The target is an Hpt domain-containing protein from Desulfovibrio, possibly a single domain of it. The site is a mostly helical surface that mixes hydrophobic and charged side chains.

Target sequence: MHEPITTAWMEEMTVKRPALVARMFAVFLEEEPKRLEAVRKALADGDAETLRFLAHSLKGASAALGAEILRGHCLALEQAAGSGDLTTAPACLLDLERELDRVFGFMRGHLDRAATA

Starting antibody Fv: VH: DVQLQESGPSLVKPSQTLSLTCSVTGDSGFLFFGSWIRKFPGNRLEYMGYVFFSEHTEYNPSLKSRISITRDTSKNQYYLDLNSVTTEDTATYYCANILIDYWGQGTLVTVSA VL: DIVLTQSPATLSVTPGNSVSLSCRASQSINNYVHWYQQKSHESPRLLIKAASKLDSGIPSRFSGSGSGTDFTLSINSVETEDFGMYFCQQDNNELLTFGGGTKLEIK

Folding the sequences together gives this model.
């Protein structure tokens, strides 16, 4: 598990839909920080139902973008919220935040290279 | 394996809304969001737009005032609504995944009085 | 919008002969062109991606070349199963577009 987005996903998508990849990354970079803030609030409020829903949504986004490490952290948070076990959720969120930052950096790097091509 | 299947009416009257469903089956979580493409008589293909997992959409500018693409993740479905149709909207409609390498079977929709 | 102009509109060929199909873009699209085949009563099938890369399972008699604005799909020793429509498609900007198609038919 090295790259934030798998090489297989990147190769297939950039060959077939390079302009779409740039649009998908731009949308992700704009919208997912807002979802993360909502995740933080749901955890702080002890709102397990909202937390589960948001984690599930980000898990789906991660799967769609080939972000398999991030998907795994989203699943862990979703499971903690779904079982009502909010004592492990803070650690899950820390792991998720760390990986999401790696994904953001990867996407920004890709967009910078696409802009100079 | 991923399979896409279009469903909806084959005949729509002018000025009505054309509504189609794409049903997705198989192991395709990240392939679930997708596109609508149509083929006119005379073999011209037109990309209509897509819906993304975040409900973000982008539409062909020529259709932007009339088109809506939505999804229901609980049903593994996404939908096309095209408002105010005319006979010029007669076409075979395809749903396809975001990579446009999985296509539905296609459904012919005729717009006629 | 990027316009893709395919020529010829119809190409008649005897099986066993080789053909080339042209796709010309109204502006440079680097190598972001893909080729699809559509047989009667079937959905389009991806053949070539990024101008020259065969998709998985596509016979080696198909090949693609070109960059910038001029692209070619070549079929060496056409087989009877190859007859149908061929479309080029580009994804160099936000609006994905297709060419008008070339019909490959038996001579």
């Amino acid at each position: 598990m090295h790259e934030p987005i798998t090489t297989a996903w990147m190769e297939e998508m950039t060959v077939k839909r390079p302009a779409l990849v740039a649009r998908m990354f731009a949308v992700f970079l704009e919208e997912e920080p807002k979802r993360l803030e909502a995740v933080r609030k749901a955890l702080a409020d002890g709102d397990a139902e909202t937390l589960r829903f948001l984690a599930h949504s980000l898990k789906g986004a991660s799967a769609a973008l080939g972000a398999e490490i991030l998907r795994g952290h989203c699943l862990a948070l979703e499971q903690a919220a779904g079982s009502g076990d909010l004592t492990t959720a803070p650690a899950c969120l820390l792991d998720l935040e760390r990986e999401l930052d790696r994904v953001f950096g990867f996407m920004r790097g890709h967009l910078d290279r696409a802009a100079t091509a | 394996d991923v399979q896409l299947q279009e469903s909806g009416p084959s005949l729509v009257k002018p000025s009505q809304t054309l509504s189609l469903t794409c049903s997705v089956t198989g192991d395709s979580g990240f392939l679930f969001f997708g596109s609508w493409i149509r083929k006119f008589p005379g073999n011209r293909l037109e990309y209509m737009g897509y819906v993304f997992f975040s409900e973000h959409t982008e539409y062909n500018p020529s259709l932007k005032s009339r088109i809506s693409i939505t999804r229901d993740t609980s049903k593994n479905q996404y939908y096309l609504d095209l408002n105010s149709v005319t006979t010029e909207d007669t076409a075979t409609y395809y749903c396809a995944n975001i990579l446009i390498d999985y296509w539905g079977q296609g459904t012919l929709v005729t717009v006629s009085a | 919008d990027i316009v893709l102009t395919q020529s010829p509109a119809t190409l008649s060929v005897t099986p066993g002969n080789s053909v080339s199909l042209s796709c010309r873009a109204s502006q440079s699209i680097n190598n972001y062109v893909h080729w699809y085949q559509q047989k009667s009563h079937e959905s389009p099938r991806l053949l070539i991606k990024a101008a020259s890369k065969l998709d998985s399972g596509i016979p080696s008699r198909f090949s693609g070349s070109g960059s910038g604005t001029d692209f070619t799909l070549s079929i060496n020793s056409v087989e009877t199963e190859d007859f149908g429509m061929y479309f080029c498609q580009q994804d160099n900007n936000e609006l994905l577009t297709f060419g008008g198609g070339t019909k490959l038919e038996i001579k």

HC and LC mark the binder's heavy and light chains, each numbered sequentially rather than by an antibody scheme. Nothing here is measured in a lab: structures and outcomes alike are computed. Each variant is made from, and compared with, the best design so far, called the parent sequence.

## HC F30T

Problem: HC Phe30 in CDR-H1 rests against target Ala63. Rate F30T for predicted binding: helps, hurts, or neutral?

Solution: Neutral, so it is not kept. Thr30 makes no lasting contact, suggesting that the ring contributes little.

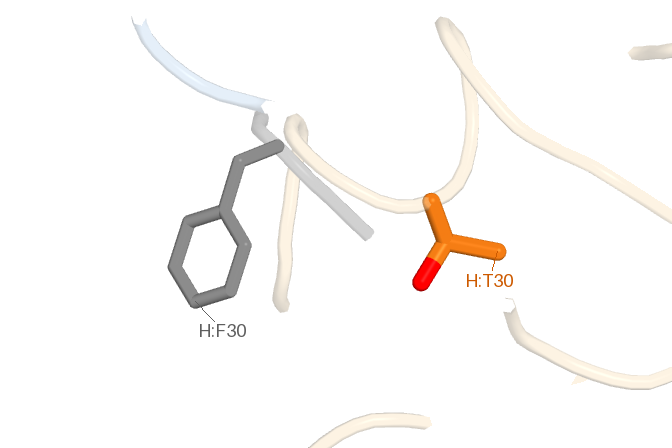
HC F30T, with the old side chain gray and the new one orange; target residues, blue elsewhere, are too distant to draw. The close-ups each come from a single predicted structure, whose polar contacts are dashed; only those that persist from model to model count as bonds in the text.

## HC F52R

Problem: HC Phe52 in CDR-H2 touches target Met24, Val27 and Leu65. Is the F52R variant predicted to outperform the parent sequence at binding?

Solution: No, it underperforms and is dropped. The binder cannot be placed reliably, but a charge probably suits this hydrophobic patch poorly.

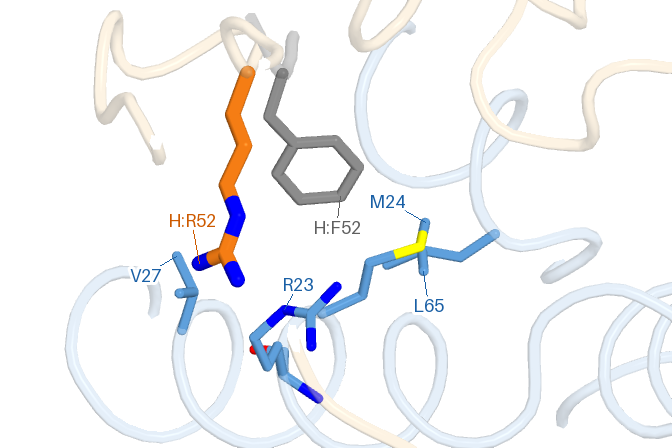
HC F52R overlaid on the parent's pose, beside target Arg23, Met24, Val27 and Leu65.

## LC E94N

Problem: LC Glu94 in CDR-L3 lies against target Arg23. Is E94N expected to increase affinity?

Solution: No change is expected, and Glu94 stays. Asn94 only grazes Arg23, so the negative charge seems dispensable.

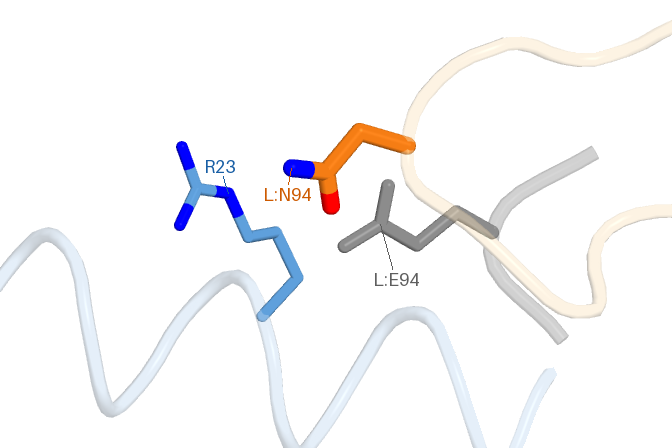
LC E94N beside target Arg23.

## HC F30S

Problem: Serine replaces HC Phe30, which touches target Ala63. In the prediction, does F30S help, hurt, or do neither?

Solution: Neither, and Phe30 stays. Like threonine, serine has no stable target contact, again suggesting a peripheral position.

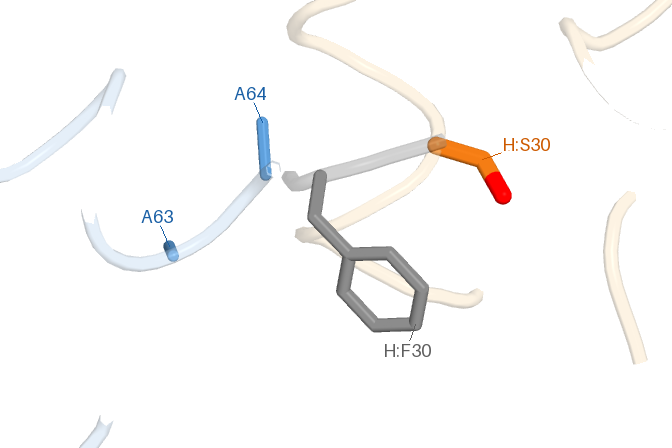
HC F30S near target Ala63 and Ala64.

## HC F33L

Problem: HC Phe33 in CDR-H1 contacts target Met24 and Ala64. Does F33L outperform the parent sequence in modelled binding?

Solution: No, they perform alike, and Phe33 stays. Leu33 retains only Ala64, while HC Phe53 picks up target Met24 and Val27, perhaps compensating.

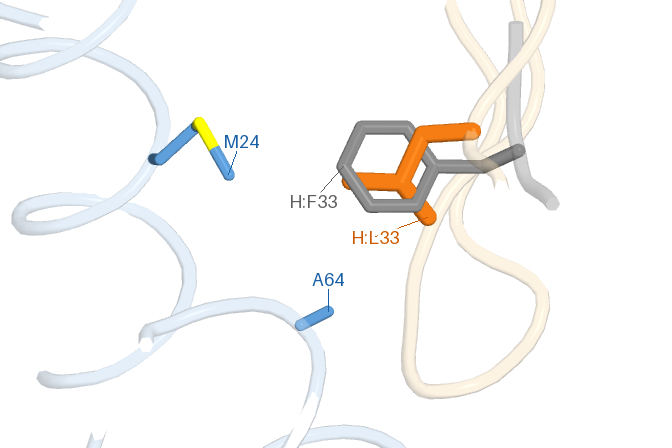
HC F33L with target Met24 and Ala64.

## HC Y50W

Problem: HC Tyr50 in CDR-H2 leans on target Leu20. Is Y50W expected to increase affinity?

Solution: No change is expected, so Tyr50 remains. Trp50 also meets Leu20, and the larger ring finds no new partner.

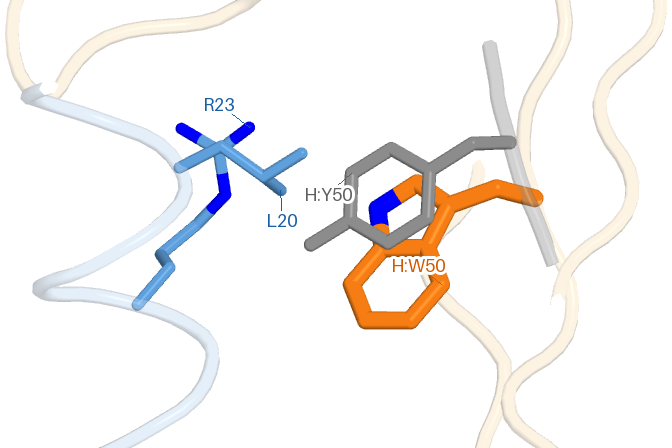
HC Y50W with target Leu20 and Arg23.

## HC L99T

Problem: HC Leu99 in CDR-H3 touches target Glu12, Met13 and Lys16. Rate L99T for predicted binding: helps, hurts, or neutral?

Solution: It helps and enters the parent sequence. Thr99 keeps Met13 and Lys16 but leaves Glu12. A smaller, polar side chain may sit more comfortably among these charges.

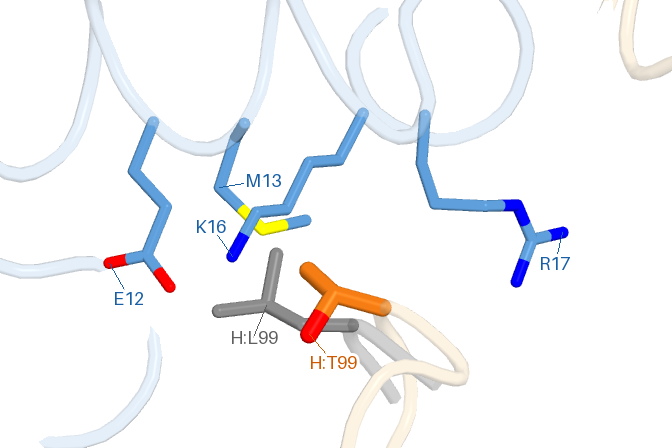
HC L99T with target Glu12, Met13, Lys16 and Arg17.

## HC L31G

Problem: HC Leu31 in CDR-H1 has no persistent target contact. Is the L31G variant predicted to bind better than the parent sequence?

Solution: No, they perform alike, and Leu31 stays. Glycine does not engage the target either, so there seems little to lose or gain.

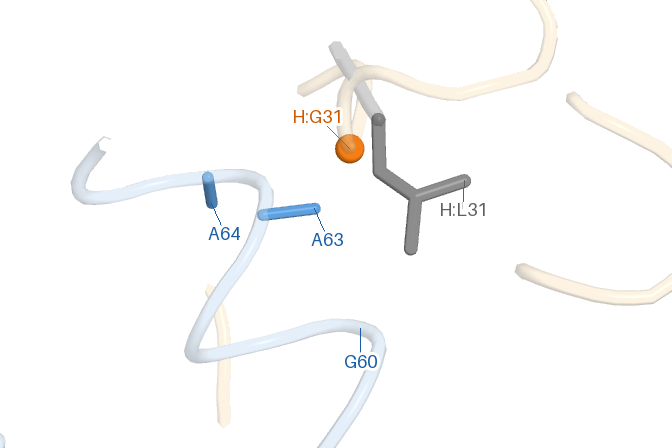
HC L31G near target Gly60, Ala63 and Ala64.

## HC F52I

Problem: HC Phe52 now contacts target Met24 and Val27. Is F52I expected to increase affinity?

Solution: Yes, an increase is expected, and the substitution is kept. Ile52 touches Met24, while HC Phe53 gains Met24 and Val27 and HC His56 reaches target Arg23. Unlike arginine, isoleucine keeps the patch hydrophobic, and its compactness may give Phe53 room.

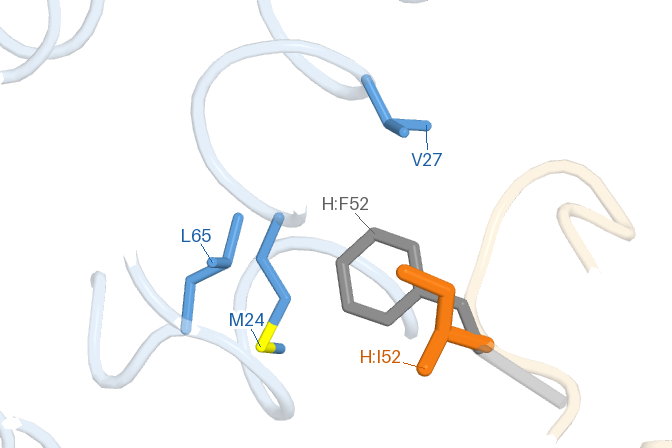
HC F52I with target Met24, Val27 and Leu65.

## HC S54N

Problem: HC Ser54 in CDR-H2 touches target Glu31 and hydrogen-bonds to Glu32. Rate S54N for predicted binding: helps, hurts, or neutral?

Solution: It helps and is carried forward. Asn54 hydrogen-bonds to target Glu31, Glu32 and Arg35, and HC His56 also bonds to Glu31. The longer amide, with separate donor and acceptor groups, probably suits this cluster of opposite charges.

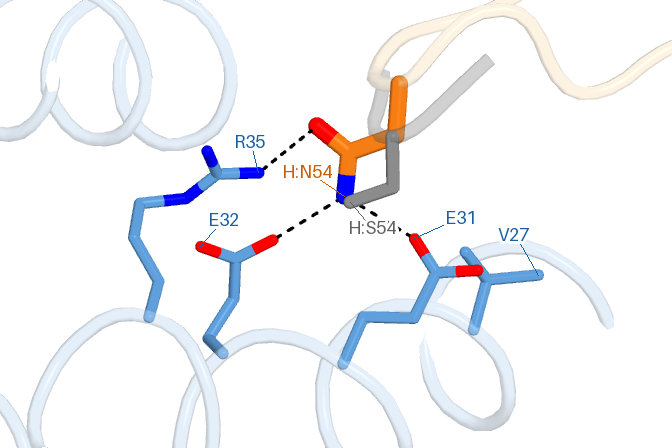
HC S54N with target Val27, Glu31, Glu32 and Arg35.

## HC I100Q

Problem: HC Ile100 in CDR-H3 just brushes target Arg17. Does I100Q outperform the parent sequence in modelled binding?

Solution: No, it underperforms by a wide margin and is dropped. No reliable placement emerges. The faint original contact does not explain this; isoleucine may support the loop's shape.

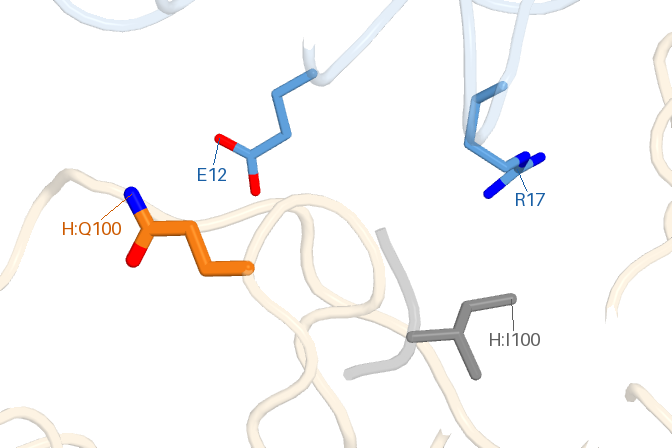
HC I100Q overlaid on the parent's pose, near target Glu12 and Arg17.

## HC L31G revisited

Problem: With HC F52I+S54N now in place, HC Leu31 still lacks a stable target contact. Is L31G expected to increase affinity here?

Solution: No change is expected, and Leu31 remains. Gly31 skims target Ala64 and HC Phe30 reaches target Glu12, apparently to little effect.

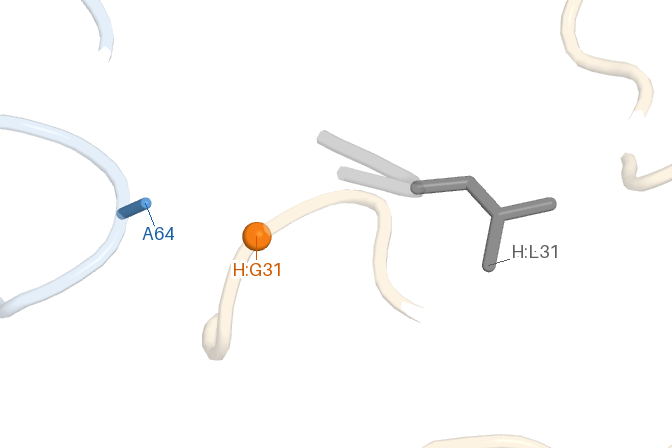
HC L31G near target Ala64, with the parent overlaid on the new pose.

## HC I100T

Problem: Threonine replaces HC Ile100, which lightly touches target Arg17. Rate I100T for predicted binding: helps, hurts, or neutral?

Solution: It hurts and is not kept. Thr100 has no lasting contact, and despite gains elsewhere, HC Asn54 and His56 lose their hydrogen bonds to target Glu31. Threonine shares isoleucine's branching but may lack the hydrophobic bulk needed.

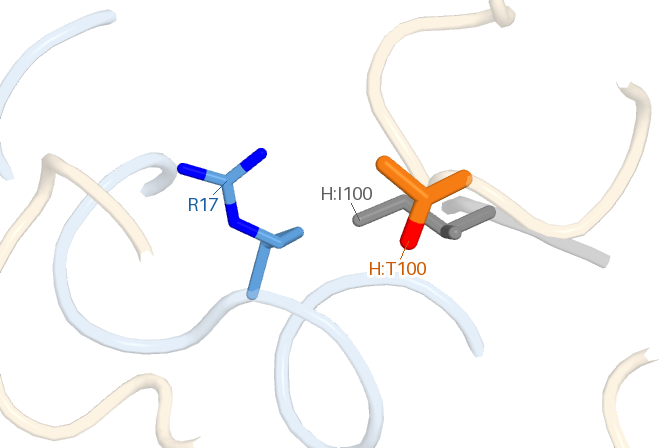
HC I100T near target Arg17.

## HC I100D

Problem: HC Ile100, at the edge of target Arg17, becomes aspartate. Is I100D predicted to outperform the parent sequence at binding?

Solution: No, it does far worse, and Ile100 stays. Asp100 sits near target Glu12, and the contact of HC Tyr50 with target Leu20 is among those lost. Charge repulsion probably compounds the loss of a hydrophobic side chain.

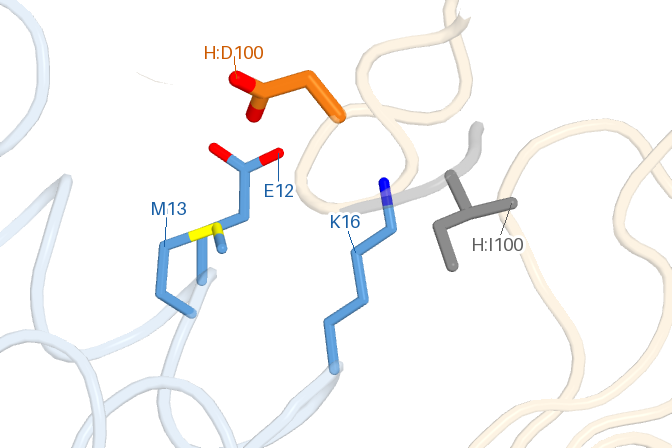
HC I100D near target Glu12, Met13 and Lys16, with the parent overlaid on the new pose.

## LC E94L

Problem: In the current parent sequence, LC Glu94 has no consistent target contact. Is E94L expected to increase affinity?

Solution: Yes, an increase is expected, and it is kept. Leu94 nestles against target Ala19, Leu20 and Arg23, and LC Asp91 gains a hydrogen bond to the Ala19 backbone. Leucine likely matches this nonpolar surface, including arginine's aliphatic stem, better than glutamate or asparagine does.

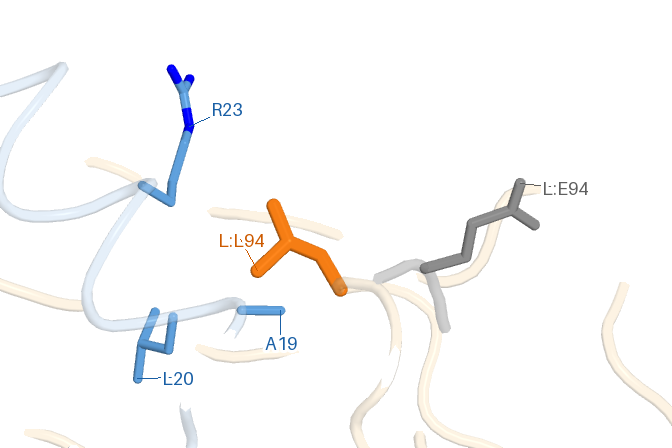
LC E94L with target Ala19, Leu20 and Arg23.

## HC T99I

Problem: HC Thr99 contacts target Met13 and Lys16. Rate T99I for predicted binding: helps, hurts, or neutral?

Solution: It hurts, so Thr99 stays. Ile99 adds target Glu12 and Arg17, but LC Asp91 loses its hold on target Pro18 and Ala19. As with leucine, a larger hydrophobic group may crowd the charged neighbours.

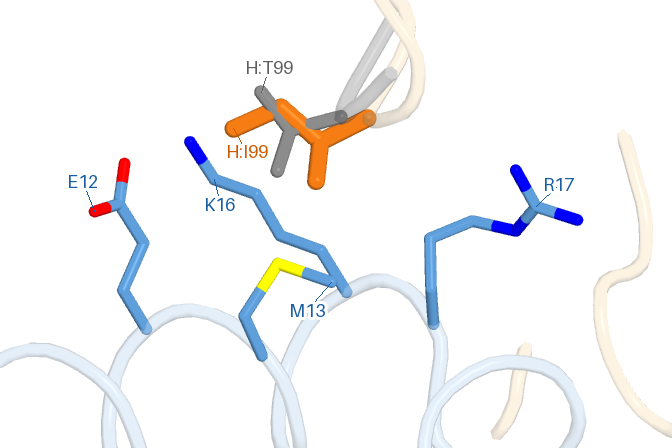
HC T99I with target Glu12, Met13, Lys16 and Arg17.

## What the predictions favor

The best design carries HC F52I+S54N+L99T and LC E94L. It is predicted to bind far better than the start, with a confidently modelled interface.

Final sequence: VH: DVQLQESGPSLVKPSQTLSLTCSVTGDSGFLFFGSWIRKFPGNRLEYMGYVIFNEHTEYNPSLKSRISITRDTSKNQYYLDLNSVTTEDTATYYCANITIDYWGQGTLVTVSA VL: DIVLTQSPATLSVTPGNSVSLSCRASQSINNYVHWYQQKSHESPRLLIKAASKLDSGIPSRFSGSGSGTDFTLSINSVETEDFGMYFCQQDNNLLLTFGGGTKLEIK

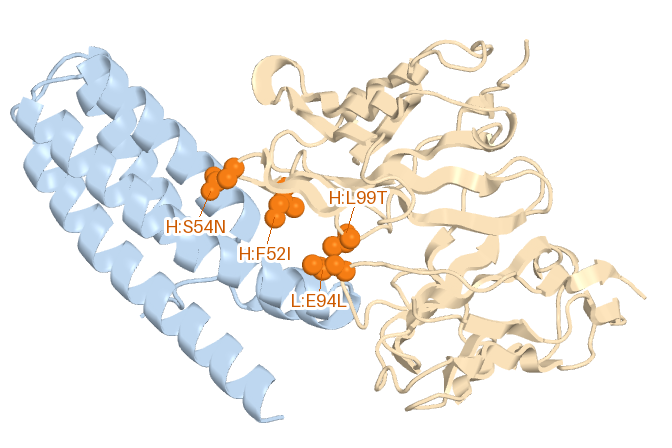
The final complex, with the target pale blue, the binder pale orange and the substituted side chains as orange spheres.

The predictions favor a hydrophobic centre, where aromatic HC Phe53 covers target Met24, Val27, Phe28, Ala61, Ala64 and Leu65, with a compact nonpolar neighbour at HC 52. Beside it, they favor an amide at HC 54 for target Glu31, Glu32 and Arg35. Leucine at LC 94 joins HC Tyr50 and Ile98 around target Leu20.

Near target Lys16 and Arg17, they favor small, polar threonine at HC 99 and hydrophobic isoleucine at HC 100. LC His34 hydrogen-bonds to the Lys16 backbone and LC Asp91 forms a salt bridge with Arg17, though these binder residues, like HC Phe53 and Ile98, are never varied.

The substitutions tried at HC 30, 31, 33 and 50 make little difference. The predictions argue against arginine at HC 52, larger hydrophobic side chains at HC 99, and above all polar or acidic ones at HC 100.